# Side-chain swaps in a minibinder for an S-layer assembly protein

The target is the accessory Sec system S-layer assembly protein from Bacillaceae.

Target sequence: MGLFGKKQKKAENVAVEEKIETATAEEAVSTDADAVHTKLVFHEEWQPSTQEKYVLMFRHQQLPSLKPNQISISGIRLTRFEEDILVEAFIRNTLSRAVQFDMVDLVLLDEEGQPIVKGSFDLSEMGELPALSCVPWRFFFEEESLLTDTIPEEGWTIAFELKSQAAEHQLDLEPNWKEQLSQAQIEHLQQIVADLPELKEDEVNFMGLEAVLKEDASFAVTVFIRNGSSKAISIEQLPLIVEDADGDQVCQGGFALNDFAVQPNTTKPWTFIFPEPLVQKKNPNLSSWKVYVPNA

Starting binder: GWFQRIRFEFDPERGRATVKASFEDWDPRTRRLTLLARLPFEVERFEDDGEYYTVRLRDEGGHVLVLRFERER

Predicted starting complex, target first:
């Protein structure tokens, strides 16, 4: 049990649709009740012709279903203009609330998964994408951005791109953590950090690692506190809320920290203990949970 | 797994700090990062004492996050 007792369930993890290879029978049998469908909407400046609208409606209906709480991009069409490329794609939001996008990095992949072209796009112009909605969008890639001599007519995929994490972002263990963990546990934490997404320079990041209701009825949550800045940060006060799989608040509390610093470009684990009086749900469903700093 | 991202922008000449926050989902197998939600945060106070930027964020329940960033020299 403890810090590292998690199972690895990776059967469903695919960078782009190619790893979610659904045997058609398998998907049709398993999850009609779990399928989430989106409503096709158009941004005011898209202005589709009647013919284009029917084509997009048909293509939207043919998309594979999604699970709840996903953001997905799926290619529609690739068009060449001389040497430049226009890619049309659906962006789907299956969260129960609207989302607002910012800058997104995209990559176009061939059928072997090799990059064809990359681009960064400001999607703030899209505005909010409503809950359970799908919007088509156009992405223009210039010839200067091509990574290959050839552009496939079919078998291509568009995907959100994540940068490889630089080897320099490291786990920062306080001495008492180093004394209490085995070398295998330390190596496991190091691997988790290496597999996390790259931080932006001005970013502070909180990720839950482990949540335990203890025998004395206190609640312990272990959090990665991640510093993307080139400068050290100190945390003087940290409020936290923990929610369980039912969406119920398990505990909430504020922590006054003394001399707690996270070094530049490092990730530091820390355990926060909520005493029993602050534990509001005594039988939490910890099959899924999250910890976060409360917001307005 | 889910995580909370908080990004800070400092404008010491105007005595301001702004914050953008989000919940995001990271799938380590596919290496896919998904934005789940943008979160409102209110900057209650920003101080620049020449060595540190100190930022105080408050929620509607009266809870506060206080962070201190080293300044460049």
């Amino acid at each position: 049990m403890g810090l590292f007792g998690k199972k690895q369930k990776k059967a469903e993890n695919v960078a782009v649709e190619e790893k979610i290879e659904t045997a058609t029978a398998e998907e049709a049998v398993s999850t009609d009740a779990d399928a989430v469908h989106t409503k096709l909407v158009f941004h005011e400046e898209w202005q589709p012709s009647t013919q284009e609208k029917y084509v997009l409606m048909f293509r939207h209906q043919q998309l594979p279903s999604l699970k709840p709480n996903q953001i997905s991009i799926s290619g529609i069409r690739l068009t060449r203009f001389e040497e430049d490329i226009l890619v049309e794609a659906f962006i789907r939001n299956t969260l129960s609330r609207a989302v607002q996008f910012d800058m997104v990095d995209l990559v176009l992949l061939d059928e072997e998964g090799q990059p064809i072209v990359k681009g960064s796009f400001d999607l703030s112009e899209m505005g909010e994408l409503p809950a359970l909605s799908c919007v088509p969008w156009r992405f223009f890639f210039e010839e200067e951005s091509l990574l290959t001599d050839t552009i496939p007519e079919e078998g291509w995929t568009i995907a959100f791109e994540l940068k490889s994490q630089a080897a320099e972002h490291q786990l920062d263990l306080e001495p008492n953590w180093k004394e209490q963990l085995s070398q295998a546990q330390i190596e496991h934490l190091q691997q988790i950090v290496a597999d996390l997404p790259e931080l932006k320079e001005d970013e502070v990041n909180f990720m839950g690692l482990e949540a335990v209701l203890k025998e004395d009825a206190s609640f312990a949550v272990t959090v990665f506190i991640r510093n993307g800045s080139s400068k050290a940060i100190s945390i003087e006060q940290l409020p936290l809320i923990v929610e369980d799989a039912d969406g119920d608040q398990v505990c909430q509390g504020g922590f006054a920290l003394n001399d707690f610093a996270v070094q530049p470009n490092t990730t530091k684990p820390w355990t926060f203990i909520f005493p029993e009086p602050l534990v509001q749900k005594k039988n939490p469903n910890l099959s899924s949970w999250k910890v976060y700093v409360p917001n307005a | 797994g889910w995580f909370q991202r908080i990004r800070f922008e400092f404008d010491p000449e105007r005595g301001r700090a702004t914050v953008k926050a989000s919940f995001e989902d990271w799938d380590p197998r596919t290496r896919r990062l998904t934005l789940l939600a943008r979160l409102p945060f209110e900057v209650e106070r920003f101080e620049d004492d020449g060595e540190y930027y100190t930022v105080r964020l408050r929620d509607e329940g009266g809870h506060v996050l206080v962070l201190r960033f080293e300044r460049e020299r």

Every structure and binding outcome here is computed, and none is measured.

## Candidate 1: R38→E/V64→F

In the starting binder, our first template, R38 has no stable target partner, while V64 in strand 6 grazes target Q237, L238 and P239. Does R38→E/V64→F outperform the template?

Prediction: No, it underperforms. No reliable bound arrangement emerges, so contacts cannot explain why.

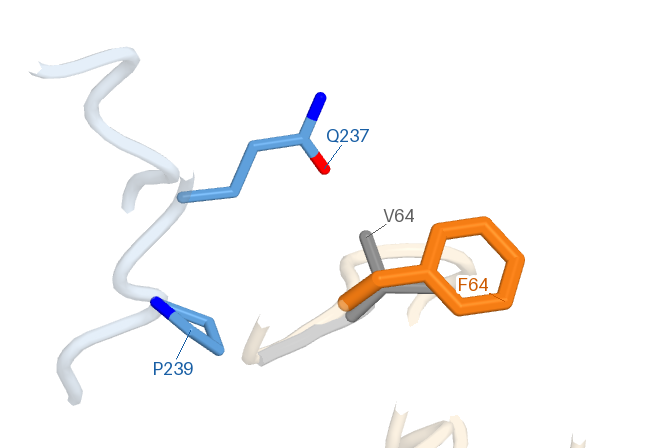
V64→F near Q237 and P239, with the old side chain gray, the new one orange and target residues blue. Each close-up shows one of several predicted models, with close polar atoms joined by dashes; the discussion ignores those that don't recur across predictions.

## Candidate 2: I6→F/E60→P

Binder I6 in strand 1 pairs backbones with target V204 and rests against F206. The binder's loop residue E60 touches target A296. Should I6→F/E60→P be avoided?

Prediction: No, it greatly boosts modelled binding and becomes the template. The binder shifts, F6 keeps the old contacts and adds target V293, and P60 only skims target N295. The larger ring may fill hydrophobic space better, though neither swap is tested alone.

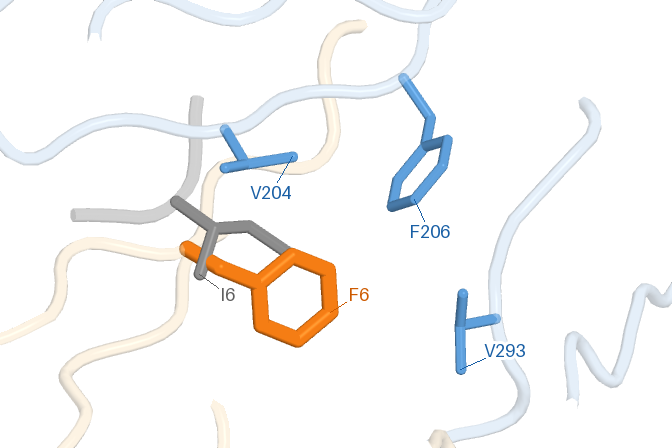
I6→F beside target V204, F206 and V293.

## Candidate 3: W2→E/F41→V/H63→Y

Binder W2 lies against target K290, and loop residue F41 against target V293 and N295. Binder H63 hydrogen-bonds to target Q252 and touches P294. Would you expect W2→E/F41→V/H63→Y to destabilise the complex?

Prediction: Yes, it is likely destabilised. E2 forms a salt bridge with K290 and Y63 reaches target P239, Q252, G253 and G254, but V41 loses V293. Lost nonpolar packing may outweigh the additions.

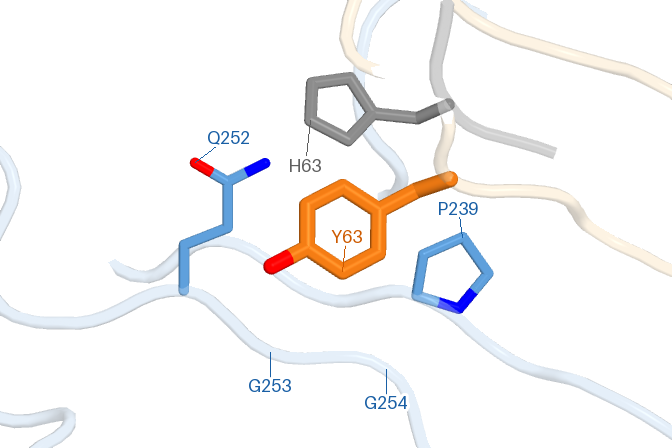
H63→Y near target P239, Q252, G253 and G254, with the old binder overlaid on the new pose.

## Candidate 4: D59→S

Binder D59 in strand 5 hydrogen-bonds to the backbone of target N295 and A296. How does D59→S alter the interaction?

Prediction: The computed interaction is enhanced, and this becomes the template. S59 stays against N295, and binder G61 gains a backbone bond to A296, although H63 loses its bond to target Q252. A small, uncharged side chain may let the neighbouring loop settle against the target's chain end.

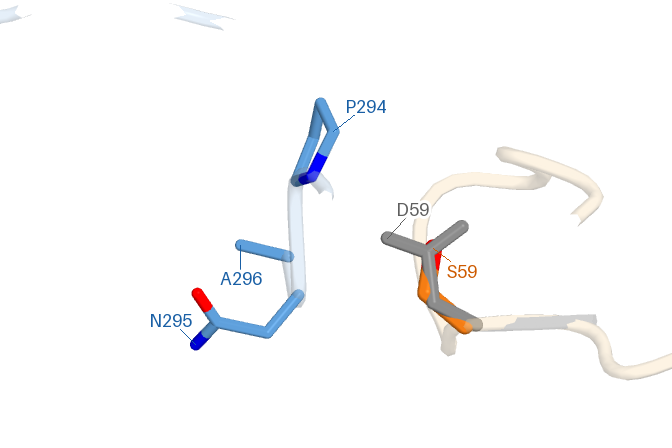
D59→S beside target P294, N295 and A296.

## Candidate 5: W2→Y/Q4→W

In strand 1, W2 touches target K290, while Q4 bonds to the backbone of target F206 and V293 and leans on Y292. Would W2→Y/Q4→W be a gain or a loss for binding?

Prediction: An expected loss. Y2 keeps K290, and W4 adds contacts with target L240 and V291 but loses the V293 hydrogen bond. Binder F6 also leaves V293, suggesting that the bulky ring disturbs its neighbours.

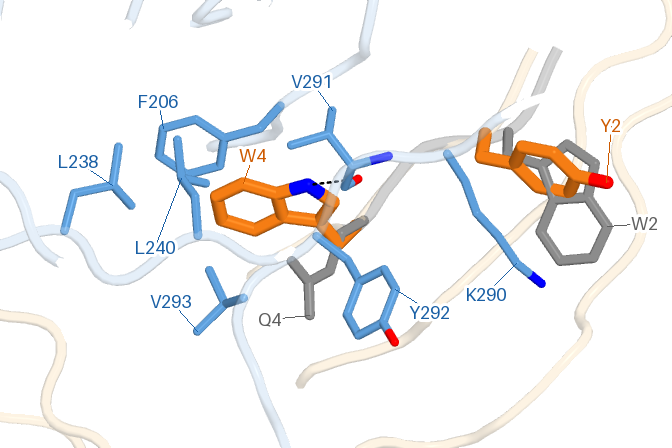
Q4→W and W2→Y among target F206, L240, K290, Y292 and V293.

## Candidate 6: F3→I

Binder F3 in strand 1 sits against target P197, N205 and M207. What does F3→I do to affinity?

Prediction: Nothing meaningful; computed affinity holds steady, and the template stays. I3 meets the same residues, so a branched hydrophobic side chain apparently serves as well as a ring.

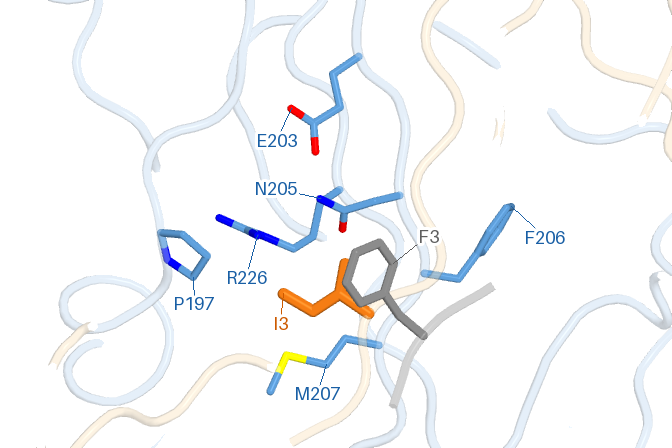
F3→I against target P197, N205 and M207.

## Candidate 7: R5→H/W26→I/G61→W

Binder R5 forms a salt bridge with target E203. W26 in strand 2 bonds to target D195's backbone and covers L196 and P197, while loop residue G61 bonds to target A296. Does R5→H/W26→I/G61→W outperform the template?

Prediction: No, it underperforms by a wide margin. The binder cannot be placed with confidence. Losing a charge, a large ring and glycine's flexibility could each contribute.

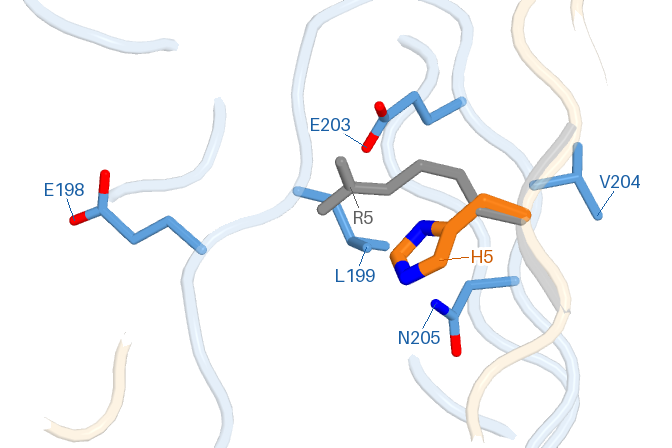
R5→H near target E203, V204 and N205.

## Candidate 8: R7→E/L33→T/L67→A

Binder R7 in strand 1 forms a salt bridge with target D202, L33 brushes target P197, and L67 in strand 6 rests on target I235. Should R7→E/L33→T/L67→A be avoided?

Prediction: Yes, modelled binding drops sharply. The binder shifts, E7 sits near the like-charged D202, and A67 touches target I233 instead of I235. T33 remains peripheral. Repulsion and reduced hydrophobic bulk are both plausible causes.

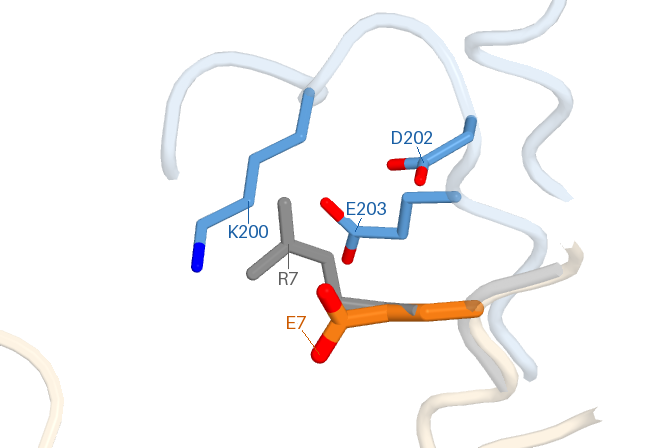
R7→E beside target K200, D202 and E203.

## Candidate 9: F23→E/R68→Y

Binder F23 in strand 2 touches target Y292. R68 in strand 6 pairs backbones with target S234 and forms a salt bridge with E236. Would you expect F23→E/R68→Y to destabilise the complex?

Prediction: No, stability likely stays the same, and the template is unchanged. E23 has no lasting partner, and binder Q4 loses its backbone bond to target F206. Y68 keeps the S234 pairing and hydrogen-bonds to E236, perhaps standing in for the salt bridge.

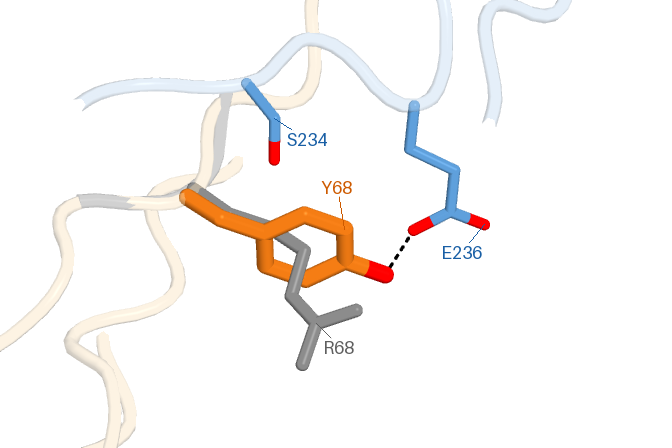
R68→Y beside target S234 and E236.

## Candidate 10: W2→L/E72→D

Binder W2 rests on target K290, while loop residue E72 makes no consistent contact. How does W2→L/E72→D alter the interaction?

Prediction: It leaves the modelled interaction essentially unaltered, and neither swap is kept. L2 still meets K290 and D72 stays free, suggesting that position 2 needs no aromatic ring.

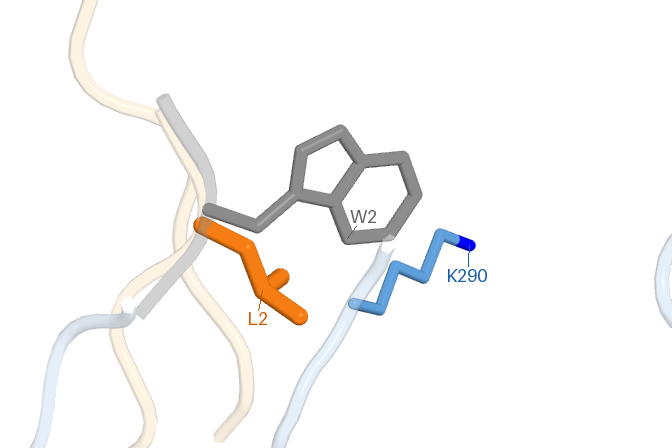
W2→L against target K290.

## Candidate 11: F3→I/H63→Y

Binder F3 contacts target P197, N205 and M207, and H63 in strand 6 touches target P294. Would F3→I/H63→Y be a gain or a loss for binding?

Prediction: Neither is expected, so the template stands. I3 keeps its partners. Y63 adds target P239 and a hydrogen bond to Q252, but binder L65 loses P239, so the changes may cancel.

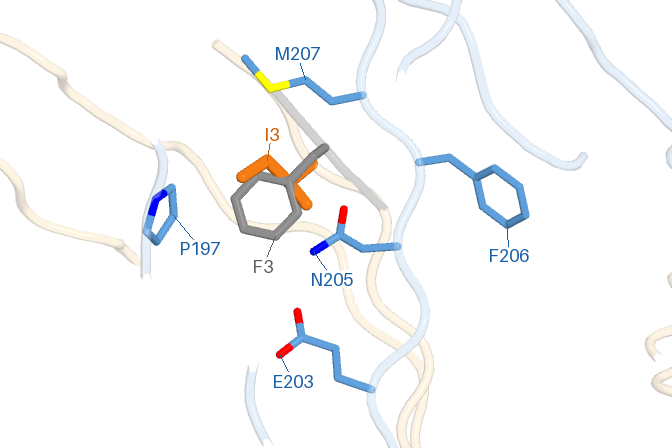
F3→I near target P197, N205 and M207.

## Candidate 12: W2→L/F3→I/Q4→N

Along binder strand 1, W2 meets target K290, F3 meets target P197, N205 and M207, and Q4 bonds to the target backbone at F206 and V293. What does W2→L/F3→I/Q4→N do to affinity?

Prediction: It raises computed affinity, and all three swaps enter the template. N4 keeps both bonds with a shorter side chain, I3 keeps its partners, and L2 adds target Y292. Since L2 and I3 appear in neutral candidates, the benefit may come from N4 or from the three fitting together.

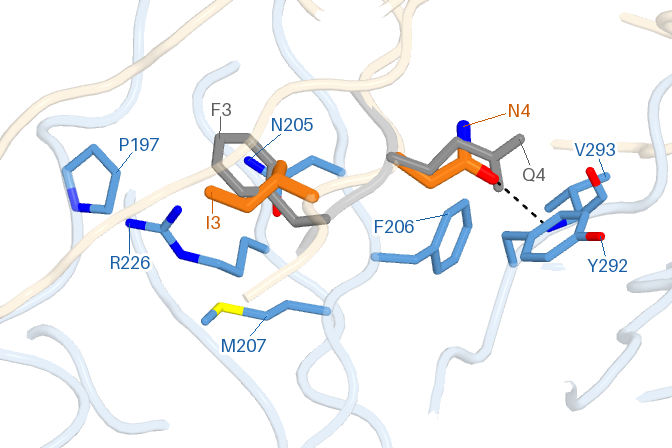
Q4→N and F3→I among target P197, F206, M207, Y292 and V293.

## Candidate 13: L2→I/W26→F/L39→Y

Binder L2 touches target K290 and Y292, W26 bonds to target D195, and L39 in strand 3 meets target N295. Does L2→I/W26→F/L39→Y outperform the template?

Prediction: No, it underperforms. I2 loses Y292, while Y39 keeps N295. F26 still covers target L196 and P197 but lacks tryptophan's ring NH for bonding to D195. Either lost contact could matter.

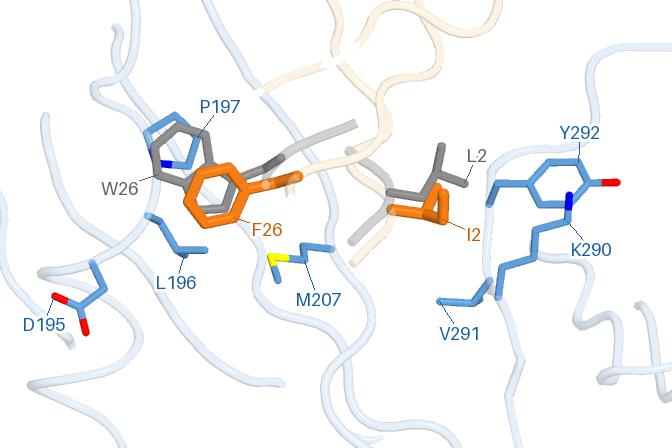
L2→I and W26→F near target D195, L196, P197, K290 and Y292.

## Candidate 14: W26→I/L39→Y/R68→W

Binder W26 engages target D195, L196 and P197, L39 touches target N295, and R68 pairs its charge with target E236. Should W26→I/L39→Y/R68→W be avoided?

Prediction: Yes, binding is expected to drop. I26 retains only P197, whereas Y39 keeps N295 and W68 hydrogen-bonds to E236. The smaller side chain at 26 is a plausible cause, though Y39 also recurs in weaker candidates.

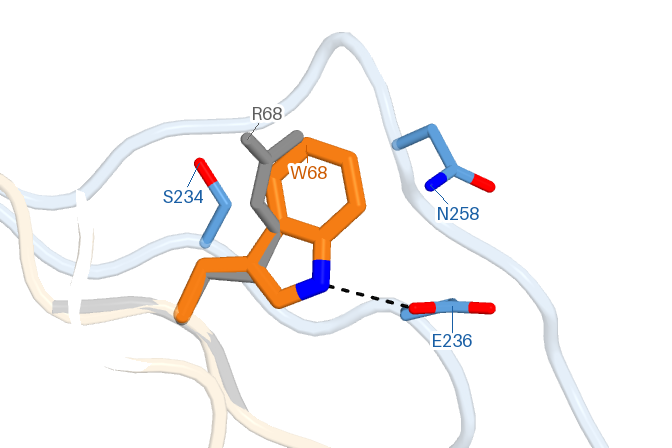
R68→W near target S234, E236 and N258.

## Candidate 15: R5→M/R7→L/R31→Q

Binder R5 and R7 form salt bridges with target E203 and D202 respectively, while R31 in strand 3 grazes target D195 and L196. Would you expect R5→M/R7→L/R31→Q to destabilise the complex?

Prediction: Yes, it is likely destabilised. M5 and L7 both touch E203 and Q31 stays marginal, but the salt bridges vanish. Nonpolar contact seems a poor substitute for charge pairing along this acidic edge.

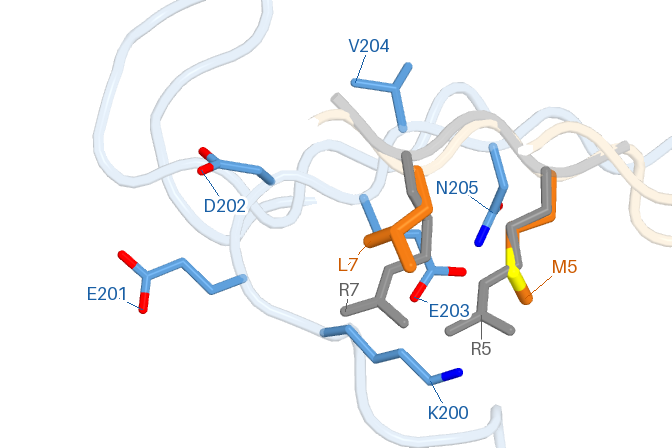
R7→L and R5→M beside target K200, D202 and E203.

## Candidate 16: N4→Q/P60→E/H63→Y

Binder N4 bonds to target F206 and V293, P60 skims target N295, and H63 touches target P294. How does N4→Q/P60→E/H63→Y alter the interaction?

Prediction: The computed interaction is about the same, and the template stays. Q4 keeps both bonds, E60 pairs backbones with N295, and Y63 bonds to target Q252, while binder F6 loses V293. These changes may offset one another.

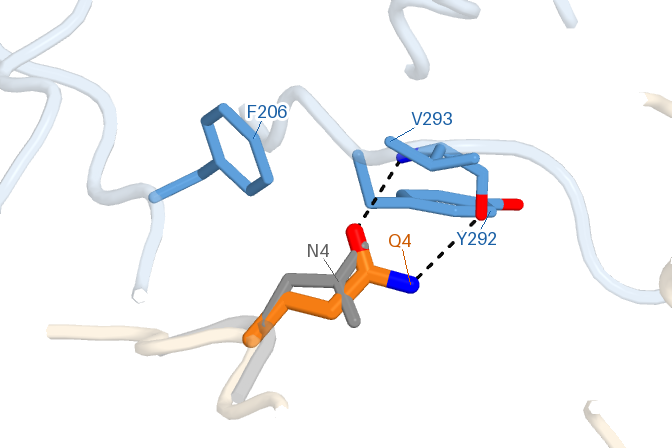
N4→Q beside target F206, Y292 and V293.

## What the target wants from a binder

Candidate 12 is the best overall and is predicted to bind far better than the start. It carries W2→L/F3→I/Q4→N/I6→F/D59→S/E60→P.

Final binder: GLINRFRFEFDPERGRATVKASFEDWDPRTRRLTLLARLPFEVERFEDDGEYYTVRLRSPGGHVLVLRFERER

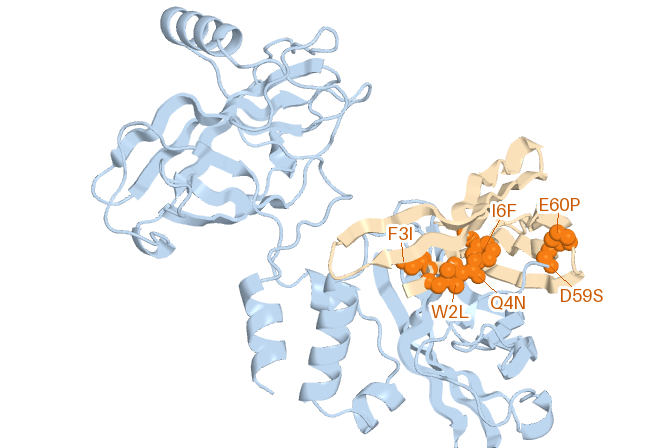
The final complex, with the target pale blue, the binder pale orange and side chains that differ from the start as orange spheres.

The predictions favor a binder that pairs backbones along two edges: positions 4, 6 and 8 with target F206, V204 and D202, and positions 66, 68 and 70 with the target strand from A232 to Q237.

On binder strand 1, they favor leucine at 2, isoleucine or phenylalanine at 3, an amide at 4, phenylalanine at 6, and arginines at 5 and 7 facing the target's acids. Elsewhere they favor tryptophan at 26, a small neutral serine at 59, and hydrophobic bulk at 41 and 67. Positions 23, 63, 68 and 72 appear more tolerant.

They disfavor candidates that remove or reverse the strand 1 charges, shrink binder W26, F41 or L67, or put large rings at 4, 61 or 64. These warnings rest on combined swaps, and D59→S is the only predicted gain isolated to a single change.